The starting design was a three-helix minibinder set against an exonuclease domain-containing protein from Megasphaera.

Target sequence: MKKVLSKKEKARRQTIRRSPKIKQAIRRLDPSRILTLDLETTGLTADAEIIQLSIMNGCGDVLMNRYFKPLYTERWDEAMEVNHITPEQVAQEDPFILWADTVSRLFMDADLIVGYSTFNDIAKLHASGVVLPDKDIYLDLAEAFSLIHYQETKTITYEKLMNCAAHYGYHGRNWHDSLTDTDATLFCFQHMLDDDQAIFKKRRYPQISG

Starting binder: MKTVLEKLEEAKKNGDEKEFEKWSKKFLKFLKKLGKKFDYSDEEKATYEKFVEELGKYLKEIEKALKEEKEKQ

Predicted starting complex, target first:
């Protein structure tokens, strides 16, 4: 009796089939117009505030690595245990919303925006006043890596950035610092371009109607 | 040309509370207008409006501090 493919399985196989052409198109992009990013926040709630943002381009240039003072969050002990950013460390920094327009301008010049588990980061940036390009330019490497074993074993596993980076031989320190995480993301992206088992899918995000 | 953020930073550095107030008001108006264009859920809209309101308080505290420092001289 032949196995009937689910709707999800059919879509997955189509995504796998399309990935080589997506990678070919990405290889033609100007690396300076590819952005990688990571951010740290005070928590996971909708009203959590951005306390660090790092952006690098595909050439490895650091375009932003800034800390931010929350406007209303005074302490974030649970998040601090992970990201090691203290209220004292950011006490003299600007609030993120002062910098949102600068980030919007960087995004408007980008041909690809790359992150690791980046959906939440992009959504937080948008909720914090960043104007998102309404283009099919968002690439999530956690999604790409989740299929790394799929062709061999039909296994789908979402791995943390540290594990993905270790898979490609990245020797990172200071994990959960957004600059380190952004650098590791760029490293993984570059290696995944040459890895047929990493499956690229570009996405859109909601935009301002205007 | 200089961004609103650069204008705010210059006014703060120069101790110019009137210029700081001018650009603070312009920035808040821009953010309120921009937020009406965002495709926000109800929760996101409330969060963004909270950010803009709290930013207004933050900018006013800086303006007050600049004025008080000038008055001590």
């Amino acid at each position: 009796m032949k196995k009937v493919l689910s709707k999800k399985e059919k879509a997955r196989r189509q995504t796998i089939r399309r990935s080589p052409k997506i990678k070919q198109a990405i290889r033609r992009l100007d690396p300076s117009r590819i952005l990688t990013l990571d951010l740290e926040t005070t928590g996971l709630t909708a009203d959590a505030e951005i306390i660090q943002l790092s952006i690098m381009n595909g050439c490895g240039d650091v375009l932003m690595n800034r800390y931010f003072k929350p406007l209303y969050t005074e302490r974030w002990d649970e998040a601090m245990e992970v990201n090691h950013i203290t209220p004292e460390q950011v006490a003299q920094e600007d609030p993120f919303i002062l910098w949102a327009d600068t980030v919007s301008r960087l995004f408007m010049d980008a041909d690809l925006i790359v992150g690791y588990s980046t959906f939440n980061d992009i959504a937080k940036l948008h909720a914090s006043g960043v104007v998102l390009p309404d283009k099919d330019i968002y690439l999530d490497l956690a999604e790409a890596f989740s299929l790394i074993h799929y062709q061999e074993t039909k296994t789908i596993t979402y791995e943390k950035l540290m594990n993905c980076a270790a898979h490609y031989g990245y020797h990172g320190r200071n994990w959960h610092d957004s600059l380190t995480d952004t650098d590791a993301t760029l490293f993984c992206f570059q290696h995944m371009l040459d890895d047929d088992q990493a499956i690229f899918k570009k996405r859109r995000y909601p935009q301002i109607s205007g | 040309m200089k961004t609103v953020l650069e204008k705010l930073e210059e006014a703060k550095k120069n101790g110019d509370e009137k210029e700081f107030e001018k650009w603070s008001k312009k920035f808040l108006k821009f953010l309120k207008k921009l937020g009406k264009k965002f495709d926000y859920s109800d929760e996101e809209k409330a969060t963004y409006e909270k950010f803009v309101e709290e930013l207004g308080k933050y900018l006013k505290e800086i303006e007050k501090a600049l004025k008080e420092e000038k008055e001590k001289q």

Binder helix 1 laid L5 against target L98 and W99, with E9 near target D94. Helix 2 brought F27, L31 and L34 to target L98, I97 and V131, and the following loop rested F38 and Y40 on target H126. Helix 3 ran from target A46 and D47 across Y72 and L71 to P95. All structures and outcomes here were computed, not measured in experiments. Each design mutated the baseline, meaning the best binder so far.

## Design 1: Y58W

Y58W was predicted to make the binder less potent than the baseline. The tryptophan kept the tyrosine's packing on target L71 and P95 and added L98. Elsewhere, binder M1 reached target D101, while binder L34 lost target V131. These contacts did not clearly explain the decline.

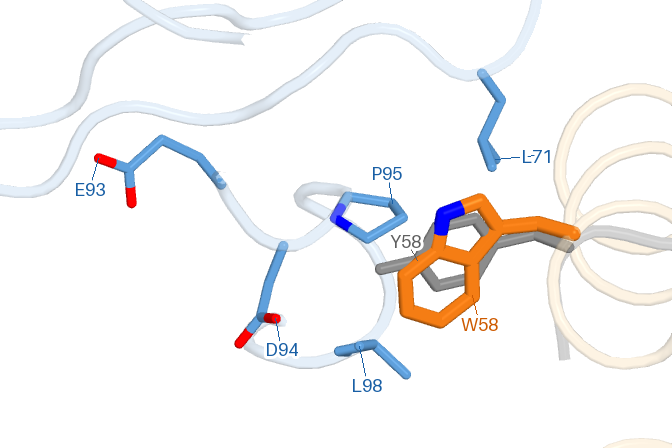
Y58W beside target L71, P95 and L98, with the old side chain gray, the new one orange and target residues blue. Only one of the repeated predictions is pictured each time, with dashes for its possible hydrogen bonds; the text follows the consensus of the predictions, so the two can differ.

## Design 2: E54I

The computed verdict on E54I was strongly unfavorable. The glutamate had lain against target L71 and Y72, but the variant could not be placed reliably. A beta-branched side chain may have suited this helical position poorly.

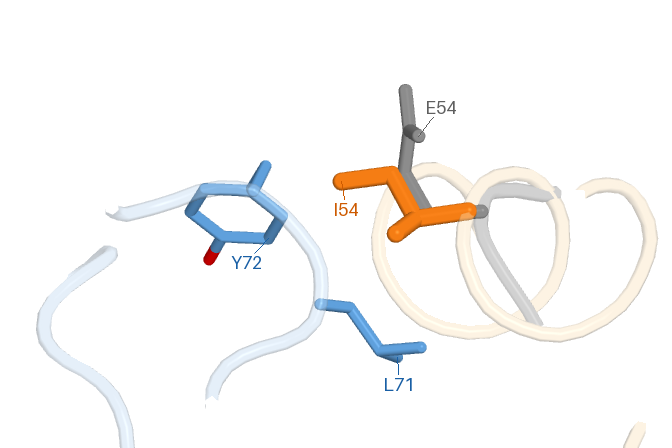
E54I overlaid on the earlier pose, near target L71 and Y72.

## Design 3: E43I and Y58M

The E43I and Y58M variant showed far poorer predicted binding. Binder E43 had touched target A46, and Y58 had covered target L71 and P95. No dependable pose emerged. Losing the aromatic ring was a plausible cause, though neither mutation was isolated.

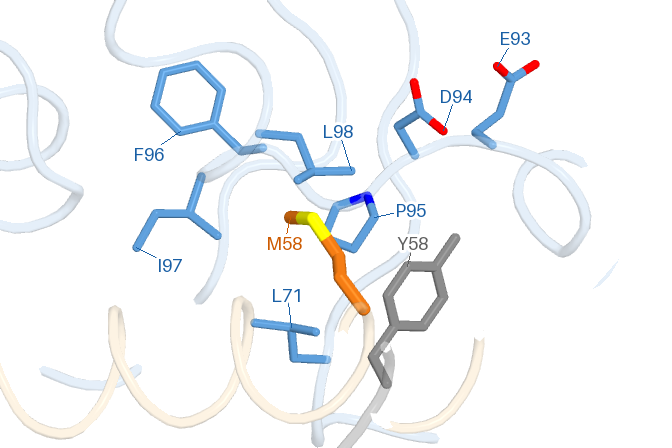
Y58M overlaid on the earlier pose, near target L71 and P95.

## Design 4: L5Y and K37E

With L5Y and K37E, the binder was expected to associate much less readily. L5 had nestled against target L98 and W99, while K37 only grazed target I208 and S209. The variant's placement was uncertain, leaving the effects of added bulk and charge reversal unresolved.

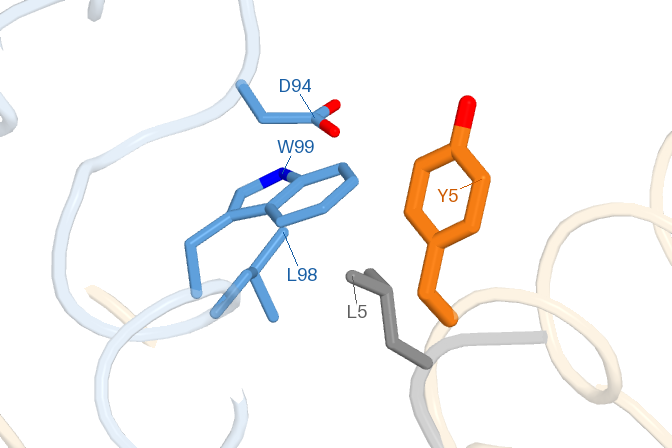
L5Y overlaid on the earlier pose, near target L98 and W99.

## Design 5: F38S and Y40F

F38S with Y40F lowered predicted potency. F38 had spanned target H126, G129, V131 and I208, whereas serine merely brushed H126. Phenylalanine at binder position 40 still met target H126 but lost the hydrogen bond to its backbone and the contact with A127. These losses probably outweighed a new hydrogen bond from binder E44 to target Y205.

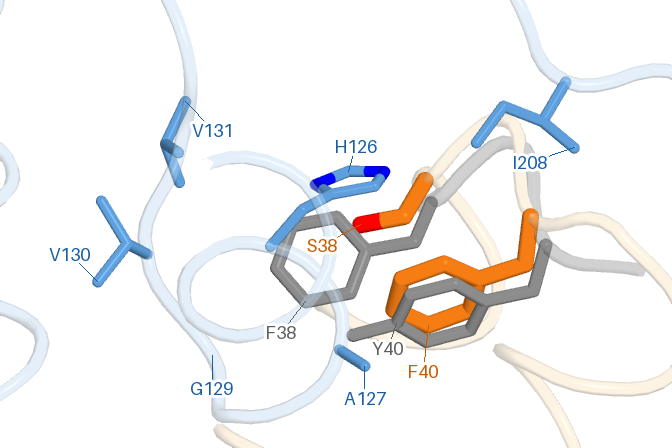
F38S and Y40F near target H126, A127, G129 and V131.

## Design 6: K37R and L55F

For K37R with L55F, the prediction was strongly unfavorable. Arginine lost the lysine's faint target contact. Phenylalanine retained the leucine's hold on target I97 and L98 and added L71 and P95, while binder L34 left target V131. The ring may have crowded the interface, but the contacts did not establish this.

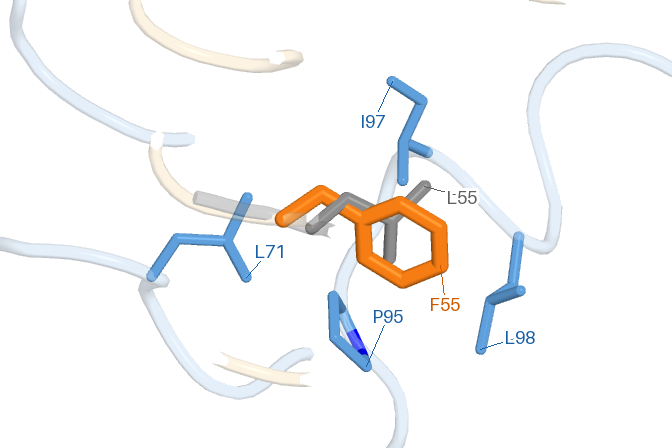
L55F among target L71, P95, I97 and L98.

## Design 7: E9H

The E9H variant showed far better predicted binding and became the baseline. Glutamate had put a negative charge beside target D94. Histidine instead hydrogen-bonded to D94 and leaned on target W99. The gain probably came from replacing repulsion with a compatible polar partner.

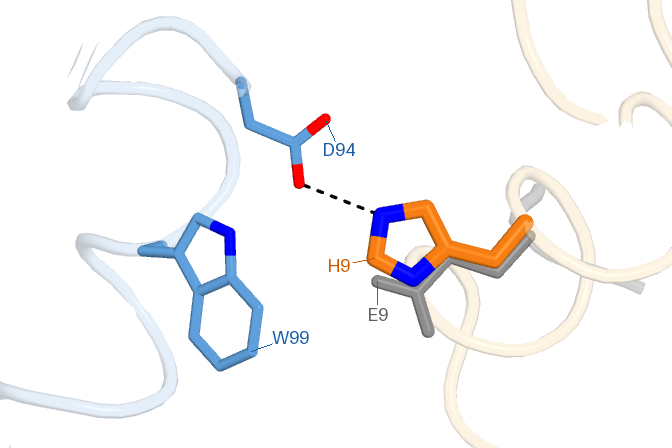
E9H beside target D94 and W99.

## Design 8: Y48F and K50M

With Y48F and K50M, the binder was modelled to associate much less readily. Binder position 48 kept target S128 and G129 and gained I97. Methionine lay against target D47 and Y72 but, being uncharged, could not keep the lysine's salt bridge to D47. That loss was a likely explanation, although both mutations came together.

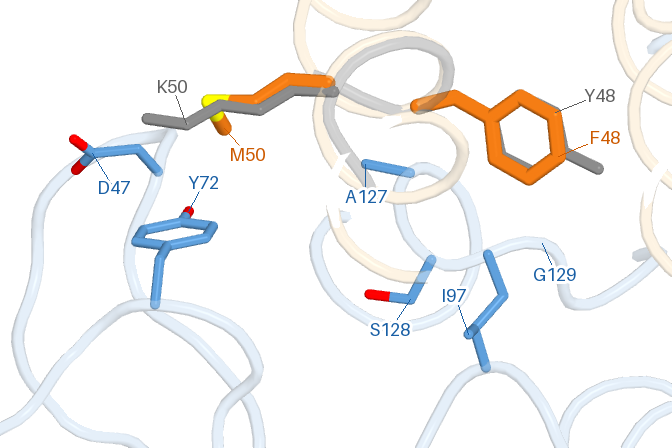
Y48F and K50M near target D47, Y72, I97 and S128.

## Design 9: K50P

K50P was predicted to leave the binder far less potent. The lysine had paired with target D47 and rested on Y72, and the variant had no trustworthy pose. Proline removes both the charge and a backbone hydrogen-bond donor, so it may also have disturbed helix 3.

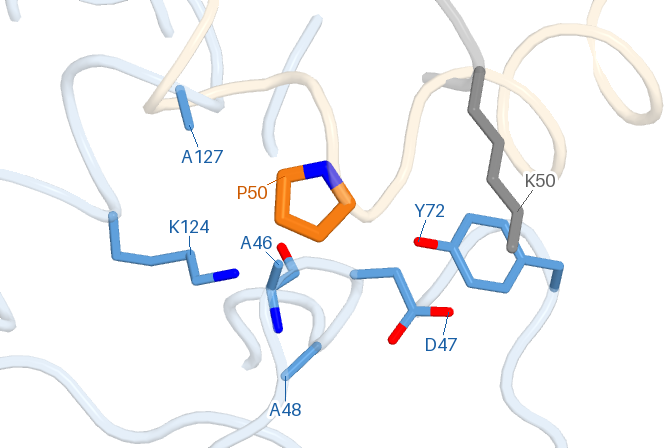
K50P overlaid on the earlier pose, near target D47 and Y72.

## Design 10: F30Y and F38M

The computed verdict on F30Y with F38M was favorable, and both joined the baseline. At binder position 30, simple packing on target D101 became a hydrogen bond, as a hydroxyl beside a carboxylate allows. M38 kept target H126 and V131 but lost G129, and binder E44 gained a hydrogen bond to target H126. The new polar contacts may have helped, though neither mutation could be credited alone.

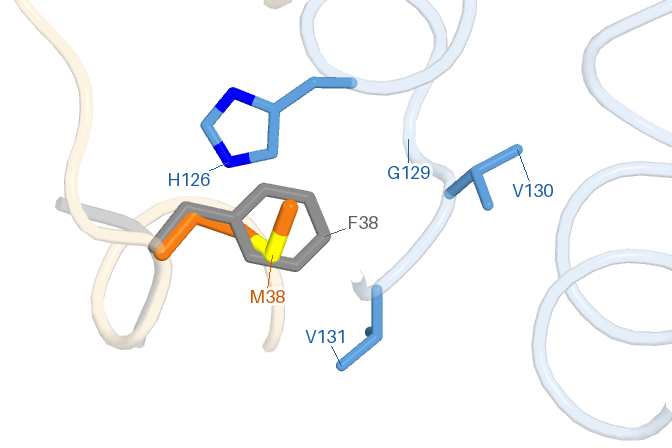
F38M near target H126, G129 and V131.

## Design 11: D39E and Y58L

The D39E and Y58L variant showed much poorer predicted binding. D39 had only skimmed target H126, whereas Y58 had sat on target L71 and P95. With no reliable pose the cause remained uncertain, but every design replacing Y58 had declined, suggesting that tyrosine fitted this patch particularly well.

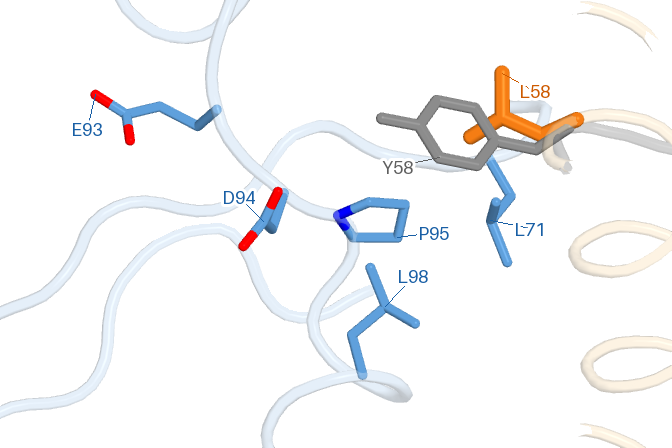
Y58L overlaid on the earlier pose, near target L71 and P95.

## Design 12: L34V

With L34V, the binder was expected to associate about as readily as the baseline, which was retained. Leucine had by now only grazed target G129 and V131, and valine made no lasting contact, while binder Y48 gained target I97. There was apparently little packing to lose.

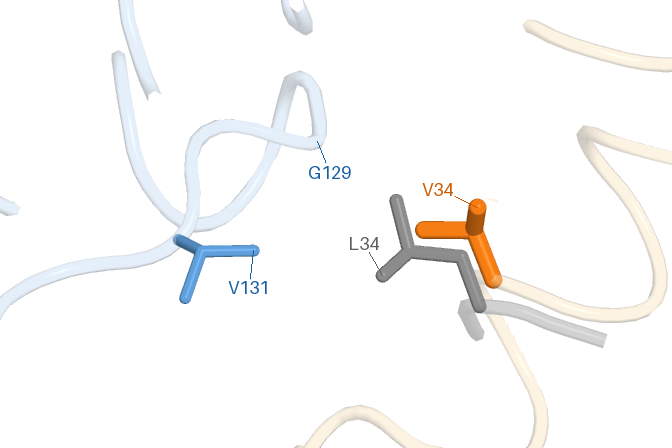
L34V near target G129 and V131.

## Design 13: L34K and F51L

L34K with F51L raised predicted potency, and both were carried forward. In place of leucine's glancing contacts, K34 formed a salt bridge with target D101 and a hydrogen bond to the G129 backbone. L51 kept target Y72 and S128 and exchanged A127 for E49.

Nearby, binder T47 hydrogen-bonded to the target A46 backbone, binder E44 reached target A127, binder Y48 traded target S128 for I97, and binder M38 left target H126. A long, positive side chain plausibly suited the acidic site, but its contribution was not isolated.

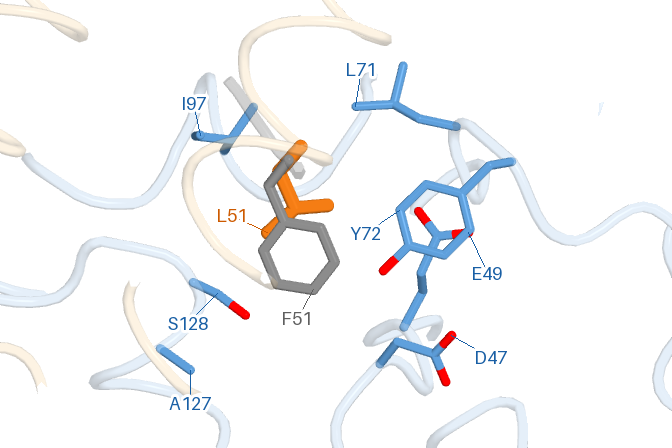
F51L among target E49, Y72, A127 and S128.

## Design 14: E43Q

The prediction for E43Q was neutral, and the baseline stood. Glutamine touched target A46 as glutamate had, although binder L51 lost target E49. The charge at binder position 43 appeared to matter little.

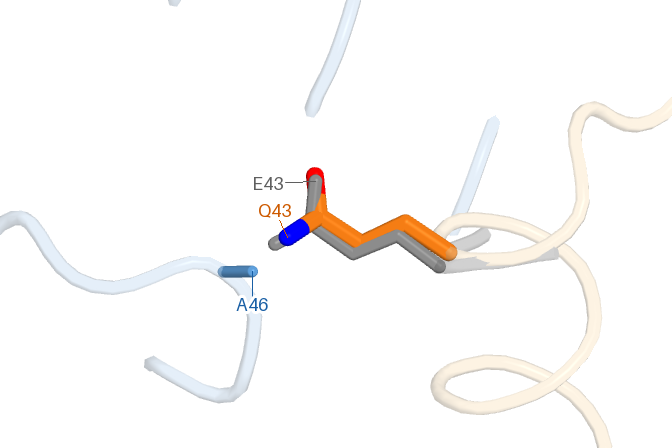
E43Q beside target A46.

## Design 15: L5I and E43A

The L5I and E43A variant showed essentially unchanged predicted binding and was not kept. Isoleucine preserved the hydrophobic contact with target L98 and W99. Alanine gave up target A46, suggesting that this contact was dispensable.

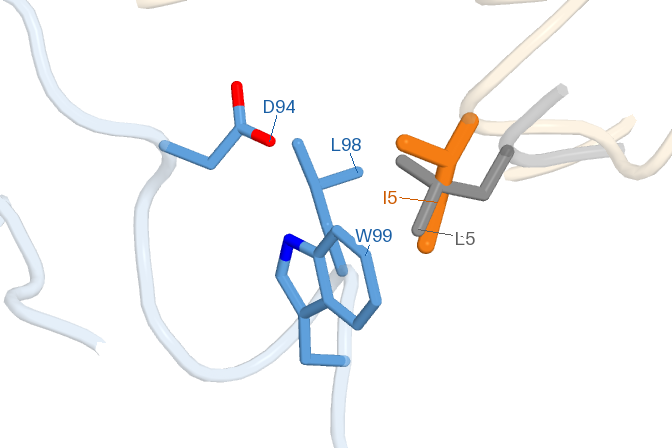
L5I near target L98 and W99.

## Design 16: E44A

With E44A, the binder was modelled to associate about as readily, so the baseline remained. Alanine still met target A127 but lost the hydrogen bond to H126, which apparently added little.

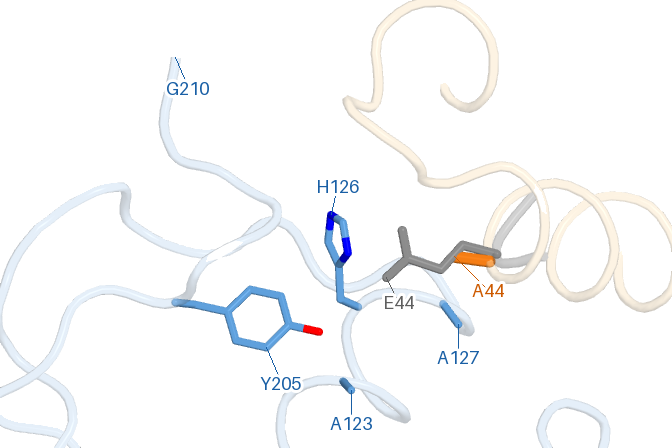
E44A near target H126 and A127.

## Design 17: Y30N and D39H

Y30N with D39H left predicted potency about equal, and neither was adopted. Asparagine lost the tyrosine's hydrogen bond and packing with target D101. Binder position 39 still only brushed target H126, and binder H9 regained target W99. Binder K34, already paired with target D101, may have made the tyrosine redundant.

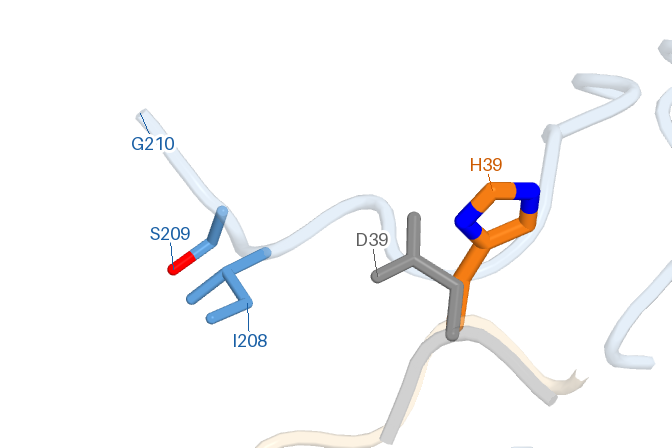
D39H near target I208, S209 and G210.

## The resulting binder

The best overall was design 13, carrying E9H, F30Y, L34K, F38M and F51L. It was predicted to bind far better than the start, with a confidently modelled interface.

Final binder: MKTVLEKLHEAKKNGDEKEFEKWSKKFLKYLKKKGKKMDYSDEEKATYEKLVEELGKYLKEIEKALKEEKEKQ

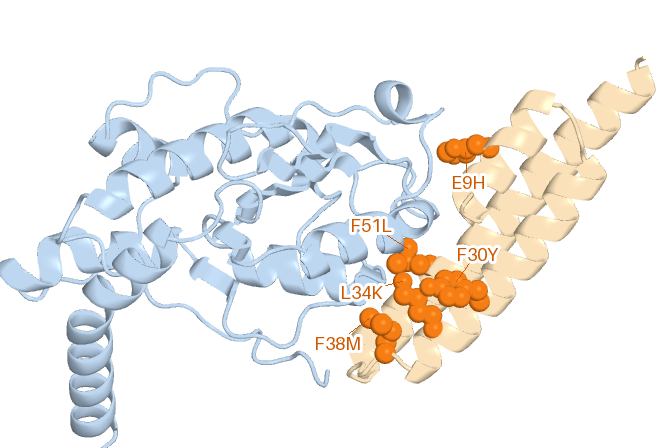
The whole final complex, with the target pale blue, the binder pale orange and the mutated side chains as orange spheres.

## What the target wanted

The predictions favored a hydrophobic core with polar partners for the target's aspartates. Binder L5, F27, L31 and L55 covered target I97 to W99, while binder L51, E54 and Y58 lined the patch around target L71 and Y72. Histidine at binder position 9, facing target D94, gave the clearest single gain. The favored designs also had lysines at binder positions 50 and 34, opposite target D47 and D101, a sizeable nonpolar residue at 38, and a tyrosine at 40 bonding to the target H126 backbone.

The predictions argued against an acid at binder position 9, proline at 50, isoleucine at 54 and replacing Y58. Paired mutations also cast doubt on aromatics at 5 and 55, serine at 38 and losing the charge at 50. Binder positions 30, 39, 43 and 44 tolerated some substitutions, and extra contacts alone did not ensure better predicted binding.